The target is a cyclase from Micrococcales, possibly a single domain of the protein.

Target sequence: MASSFTVITRARVPRERLFDLSLDIDAHLSSMSASEERAIEGVTAGGIGLGETVTWRARHFGIWFTMTVRIAELDRPRRFVDEQVRGPFRSFRHEHVFVDDSDGGTVMTDTITLASPVFGALAEQPILVPYLRRLIVERNRHLVDAR

Starting binder sequence: MEKERTIVREMTEEDRRNPLLLLVFFVIHDLWNEFGPDDFEDLSYRQYRDEDGDLVIDAVIRRKSDDARFRYRFRLTELDDGRFRLVIRERRE

Structure prediction before any mutation:
């Protein structure tokens, strides 16, 4: 009843740097500018750590959504997980894994597991997954380019 | 008692490419505003295009707090002038 997808990104950025950028609220906001995203509660600037939360407000298709996530797991610089604690999904979990590349870069793997609040597979596979995959690919492109 | 709401808004190019996604986002948002994020679930639904080509979702929504049930019809029409019209009908069962 949940759907999952994975995005793999190669970057010429050291693993510790990319890990820290991925937890930086300011870097996230820059990477998601198309959705007019704002951090409105919790850690609203700088780095977010284990057990901390941030509440995002973002615009999709002209509609504003609010979502609170918590950093549920953190193993610097290898891995962290954020999960929805309140928001538009029935459930949402985003696992981030960072592995050293042989040339001094990083392979970043994003695995998102989600369940729609309504309509199950109708909403997830043909609609939400392709849309979210596109957003993650775009976020990652901006993070890699930000250095 | 039946309730009806109508929303008319300009369609972006992305909306036009993904009208079902637009509709689903409006449904989620409408239900969240009506019930709150944790107090609803769908018991049944059917998505189709009617004979006019409009996107329709019919659903029965359960309010978890009191087990009340609501029949919804969400109907999205693309207008000739570049807007869409979404008609939301709700009836408590």

All structures and effects on binding were predicted by computation rather than measured.

## Design 1: p.Val24Leu

Predicted binding strength for the p.Val24Leu variant was higher than for the starting binder. In the binder's second helix, Val24 had only grazed target Ala123 and Ile127. Leucine settled against both and also reached target Phe119 and Leu128, suggesting that its extra length filled a hydrophobic gap. This variant became the working design.

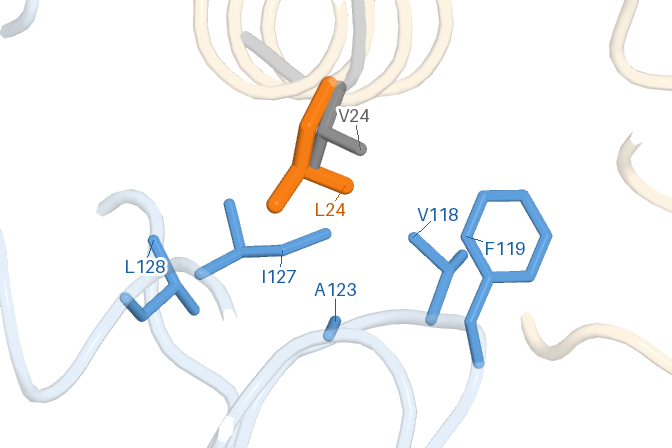
The p.Val24Leu site with target Phe119, Ala123, Ile127 and Leu128, showing the old side chain in gray, the new one in orange and target residues in blue. Throughout, dashed lines are the polar contacts of just the one model drawn; the text follows the consensus of the predictions, so the two can differ.

## Design 2: p.Glu41Met

The computed effect of p.Glu41Met was to reduce binding sharply relative to the working design. Glu41, in the binder's second strand, had only brushed target Arg90, and the variant could not be placed reliably on the target. Charge complementarity may have mattered, but so slight a contact did not explain the loss.

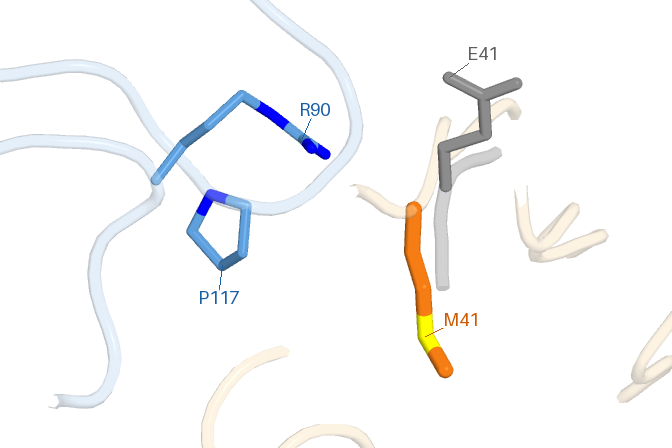
The p.Glu41Met variant laid onto the earlier design's pose, near target Arg90 and Pro117.

## Design 3: p.His29Tyr

The p.His29Tyr substitution left a weaker predicted binder. Both rings, projecting from the second helix, lay against target Ile63 and Phe65, but binder Pro37 lost touch with target Arg86 in the variant. The larger ring added no partners and may have fitted this target strand less well.

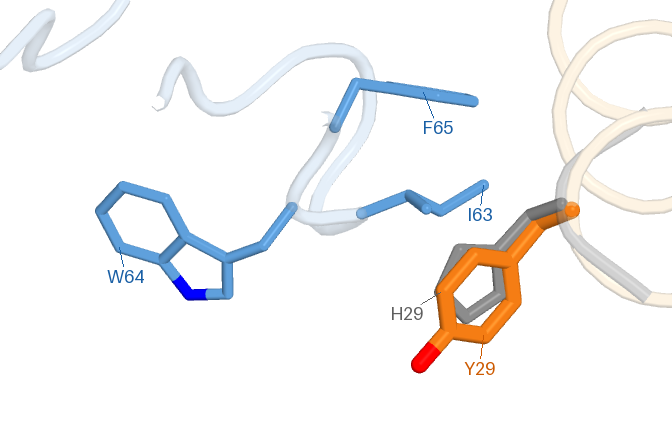
The p.His29Tyr site with target Ile63, Trp64 and Phe65.

## Design 4: p.Phe26Leu

Modelled binding strength for p.Phe26Leu was lower than for the working design. Leucine kept this helix position's contact with target Ile63, while binder Pro37 lost target Arg86. The broad phenyl ring may have covered the isoleucine better.

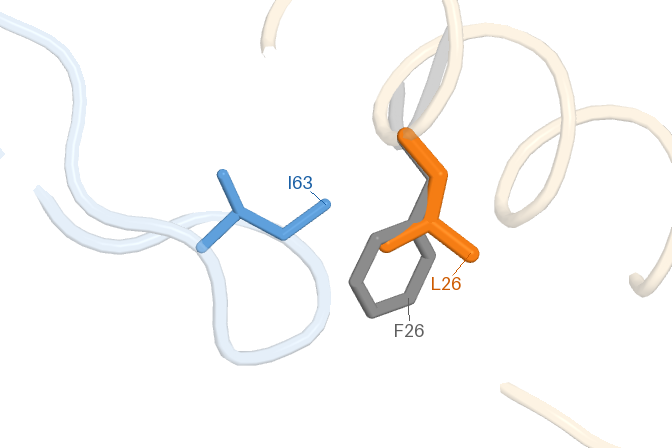
The p.Phe26Leu site with target Ile63.

## Design 5: p.Arg9Gln

The predicted effect of p.Arg9Gln was to reduce binding. From the binder's first strand, Arg9 had hydrogen-bonded to the backbone of target Gly62, whereas glutamine bonded to that of Phe61. Binder Asp15 gained contact with target Phe61, but binder Glu14 and Asn18 lost it. The longer arginine may have held this loop in a better position.

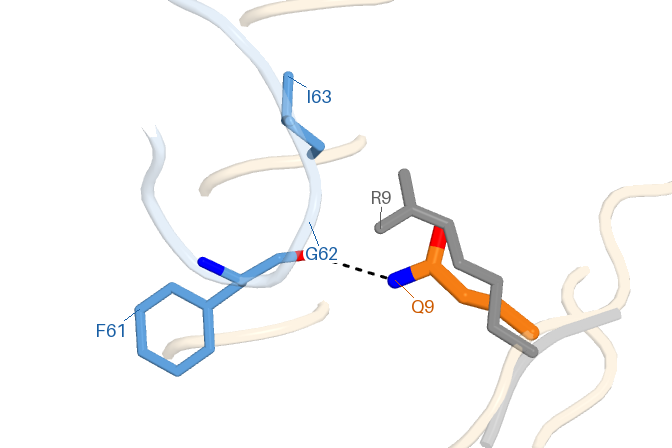
The p.Arg9Gln site with target Phe61, Gly62 and Ile63.

## Design 6: p.Val27Ala and p.Phe40Leu

Together, p.Val27Ala and p.Phe40Leu left a weaker binder in the prediction. Alanine in the second helix still met target Phe119, while leucine in the second strand kept target Val118 but lost Pro117. New contacts, including a hydrogen bond from binder Trp32 to the target Gly87 backbone, apparently did not compensate for the smaller side chains. Neither substitution was tested alone.

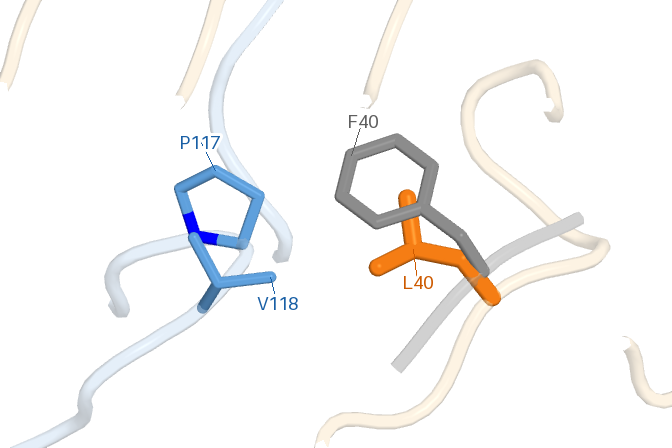
The p.Phe40Leu site with target Pro117 and Val118.

## Design 7: p.Asp42Trp

Computed binding strength for p.Asp42Trp was far lower than for the working design. Asp42, in the second strand, had touched target Val118 and Phe119 and hydrogen-bonded to the Phe119 backbone. Tryptophan retained only Val118, and binder Leu24 and Val27 also lost contacts. A bulky ring in place of a small hydrogen-bond acceptor probably disturbed the seating of this target loop.

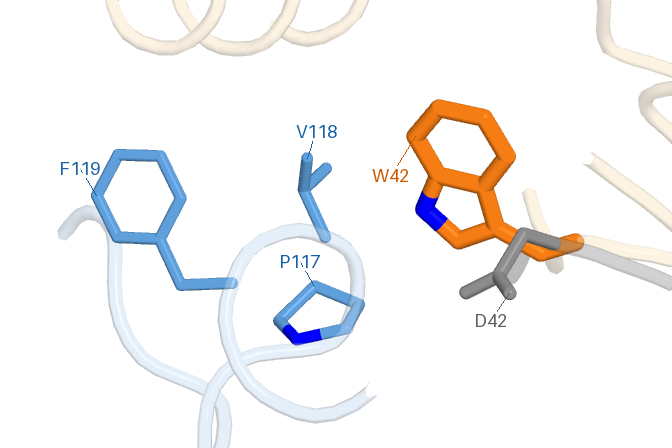
The p.Asp42Trp site with target Pro117, Val118 and Phe119.

## Design 8: p.Leu24Val and p.Tyr45Lys

The modelled effect of p.Leu24Val with p.Tyr45Lys was to reduce binding. Valine reached only target Phe119, consistent with Design 1. Lysine, in the second strand, lay against target Val118 and Phe119 but lacked the tyrosine's contact with Leu122 and its hydrogen bond to the Phe119 backbone. Binder Asp42 also lost its bond to that backbone. The lysine's own share of the decline was not isolated.

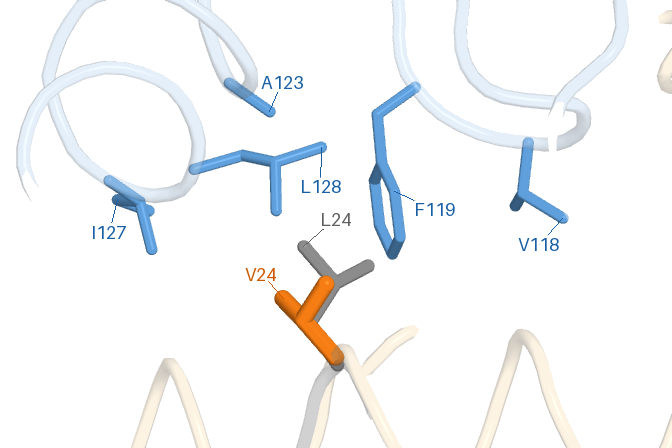
The p.Leu24Val site with target Val118, Phe119, Ala123, Ile127 and Leu128.

## Design 9: p.Leu22Ile and p.His29Phe

Combining p.Leu22Ile and p.His29Phe left a much weaker predicted binder. Both helix positions kept their target partners, Phe61 for residue 22 and Ile63 and Phe65 for residue 29, but binder Glu14 and Asn18 lost target Phe61. Altered side-chain shapes may have shifted that loop, although the contacts explained neither the size of the drop nor which substitution caused it.

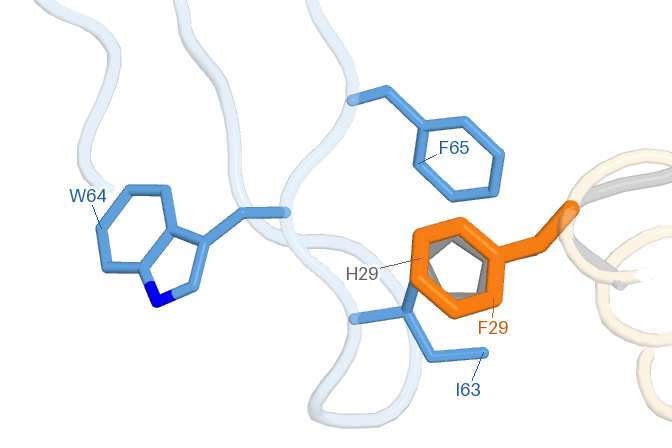
The p.His29Phe site with target Ile63, Trp64 and Phe65.

## Design 10: p.Asp42Val

Expected binding strength for p.Asp42Val was lower than for the working design. Like tryptophan, valine touched only target Val118 and lost the hydrogen bond to the Phe119 backbone, while binder Leu24 and Val27 again lost contacts. Since a small replacement also fared worse, the aspartate's polar interaction probably mattered as well as its size.

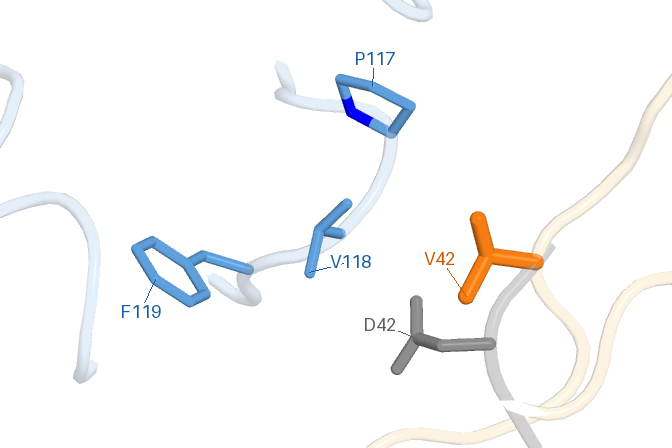
The p.Asp42Val site with target Pro117, Val118 and Phe119.

## Design 11: p.Leu24Ile and p.Glu41Gln

The predicted effect of p.Leu24Ile with p.Glu41Gln was to reduce binding. Isoleucine kept target Phe119 but lost Ala123, Ile127 and Leu128, and glutamine lost the glutamate's marginal contact with target Arg90. Either substitution could have been responsible, though isoleucine resembled valine, suggesting that branching near the backbone suited position 24 poorly.

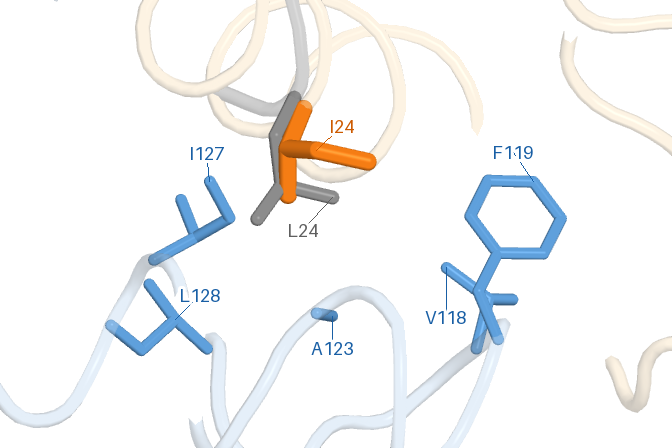
The p.Leu24Ile site with target Val118, Phe119, Ala123, Ile127 and Leu128.

## Design 12: p.Phe40Ala

The p.Phe40Ala substitution left a weaker binder in the model. Phenylalanine had covered target Pro117 and Val118, whereas alanine only skimmed Arg90 and Pro117. Binder Ile28, Leu31 and Trp32 gained contacts, but binder Tyr45 lost its hydrogen bond to the target Phe119 backbone. As in Design 6, this nonpolar loop appeared to favor the full ring.

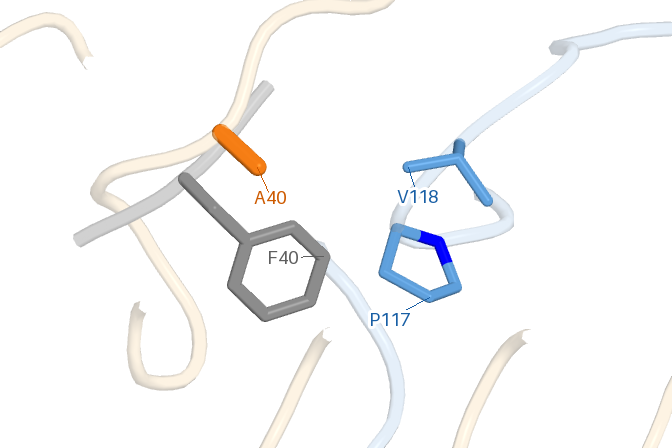
The p.Phe40Ala site with target Pro117 and Val118.

## Design 13: p.Asn18Asp and p.Tyr45Leu

Predicted binding strength with p.Asn18Asp and p.Tyr45Leu was lower than for the working design. Residue 18, in a binder loop, still touched target Phe61. Leucine kept target Phe119 but, like lysine, lost the backbone hydrogen bond and Leu122. The salt bridge from binder Glu14 to target Arg134 also disappeared. Either substitution could have contributed.

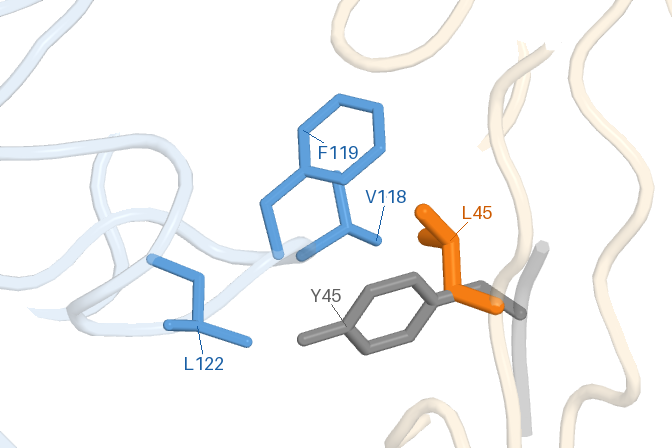
The p.Tyr45Leu site with target Val118, Phe119 and Leu122.

## Design 14: p.Phe26Val

The computed effect of p.Phe26Val was to reduce binding. Valine still met target Ile63, and no other contacts changed. The contacts therefore offered no explanation, although valine, like leucine, presented less surface than the ring.

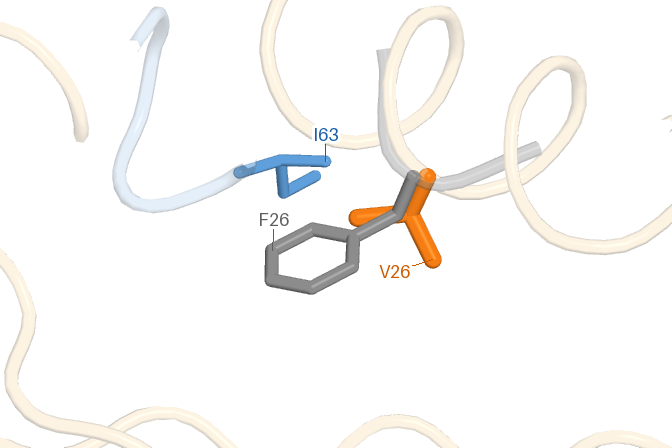
The p.Phe26Val site with target Ile63.

## Design 15: p.Phe25Tyr

The p.Phe25Tyr substitution left a far weaker predicted binder. From the second helix, Phe25 had nestled among target His60, Phe61, Phe65, Leu128 and Tyr131. Tyrosine lost Leu128 and Tyr131, and binder Asn18 lost target Phe61. This largely hydrophobic pocket probably had neither room nor a suitable partner for the added hydroxyl.

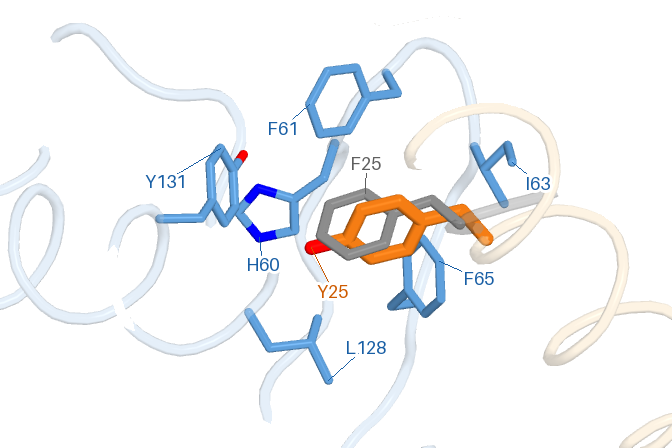
The p.Phe25Tyr site with target His60, Phe61, Ile63, Phe65, Leu128 and Tyr131.

## Design 16: p.Phe26Met and p.Ile57Val

Modelled binding strength with p.Phe26Met and p.Ile57Val was lower than for the working design. Methionine retained target Ile63, and valine, in the third strand, retained target Phe119, though nearby binder Ala59 lost that contact. The result fitted a preference for a ring at position 26, but the shorter residue 57 may also have contributed.

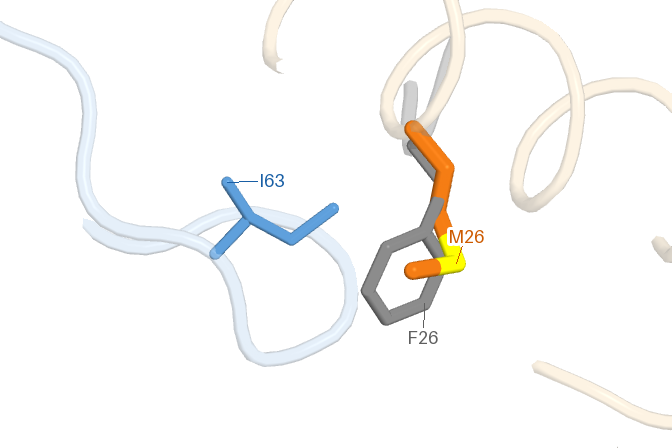
The p.Phe26Met site with target Ile63.

## Design 17: p.Trp32Glu and p.Gln47Leu

The predicted effect of p.Trp32Glu with p.Gln47Leu was to improve binding. In the second helix, glutamate kept the tryptophan's contact with target Pro88 but lost Gly87. Residue 47, in the second strand, had no persistent target contact before or after, and binder Pro37 and Ala59 lost theirs. The contacts did not explain the gain, and neither substitution could be credited alone. Both were retained.

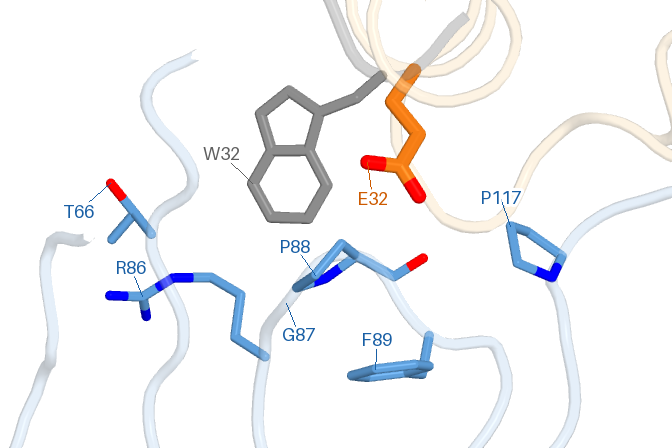
The p.Trp32Glu site with target Arg86, Gly87, Pro88 and Phe89.

## Final design

Design 17, carrying p.Val24Leu, p.Trp32Glu and p.Gln47Leu, was the best overall. It had a confidently modelled interface and was predicted to bind far better than the starting binder.

Final binder sequence: MEKERTIVREMTEEDRRNPLLLLLFFVIHDLENEFGPDDFEDLSYRLYRDEDGDLVIDAVIRRKSDDARFRYRFRLTELDDGRFRLVIRERRE

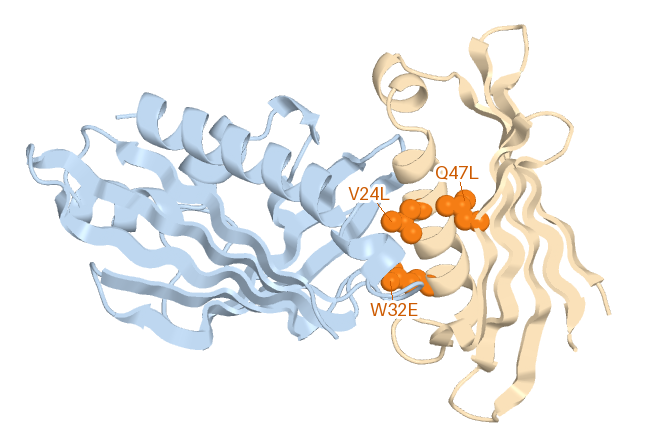
The final complex, with the target pale blue, the binder pale orange and side chains that differ from the start as orange spheres.

## What the target favored

The predictions favored a hydrophobic binder helix supported by specific hydrogen bonds to the target backbone. On that helix, they favored leucine at position 24 to span target Phe119, Ala123, Ile127 and Leu128, and phenylalanine at 25 for the pocket between target Phe61 and Tyr131. Beside target Ile63, they preferred phenylalanine at 26 and histidine at 29.

Along the target's Pro117 to Phe119 loop, binder Phe40 supplied aromatic cover while Asp42 and Tyr45 bonded to the backbone, as binder Arg9 did at target Gly62. Binder Glu41 was best kept despite its marginal contact, and Glu32 with Leu47 was favored only as a tested pair.

The predictions argued against valine at binder position 24, a hydroxyl at 25, smaller side chains at 26 or 40, larger rings at 29 and loss of the backbone hydrogen bonds. The steepest predicted losses from single substitutions came with tyrosine at 25, methionine at 41 and tryptophan at 42.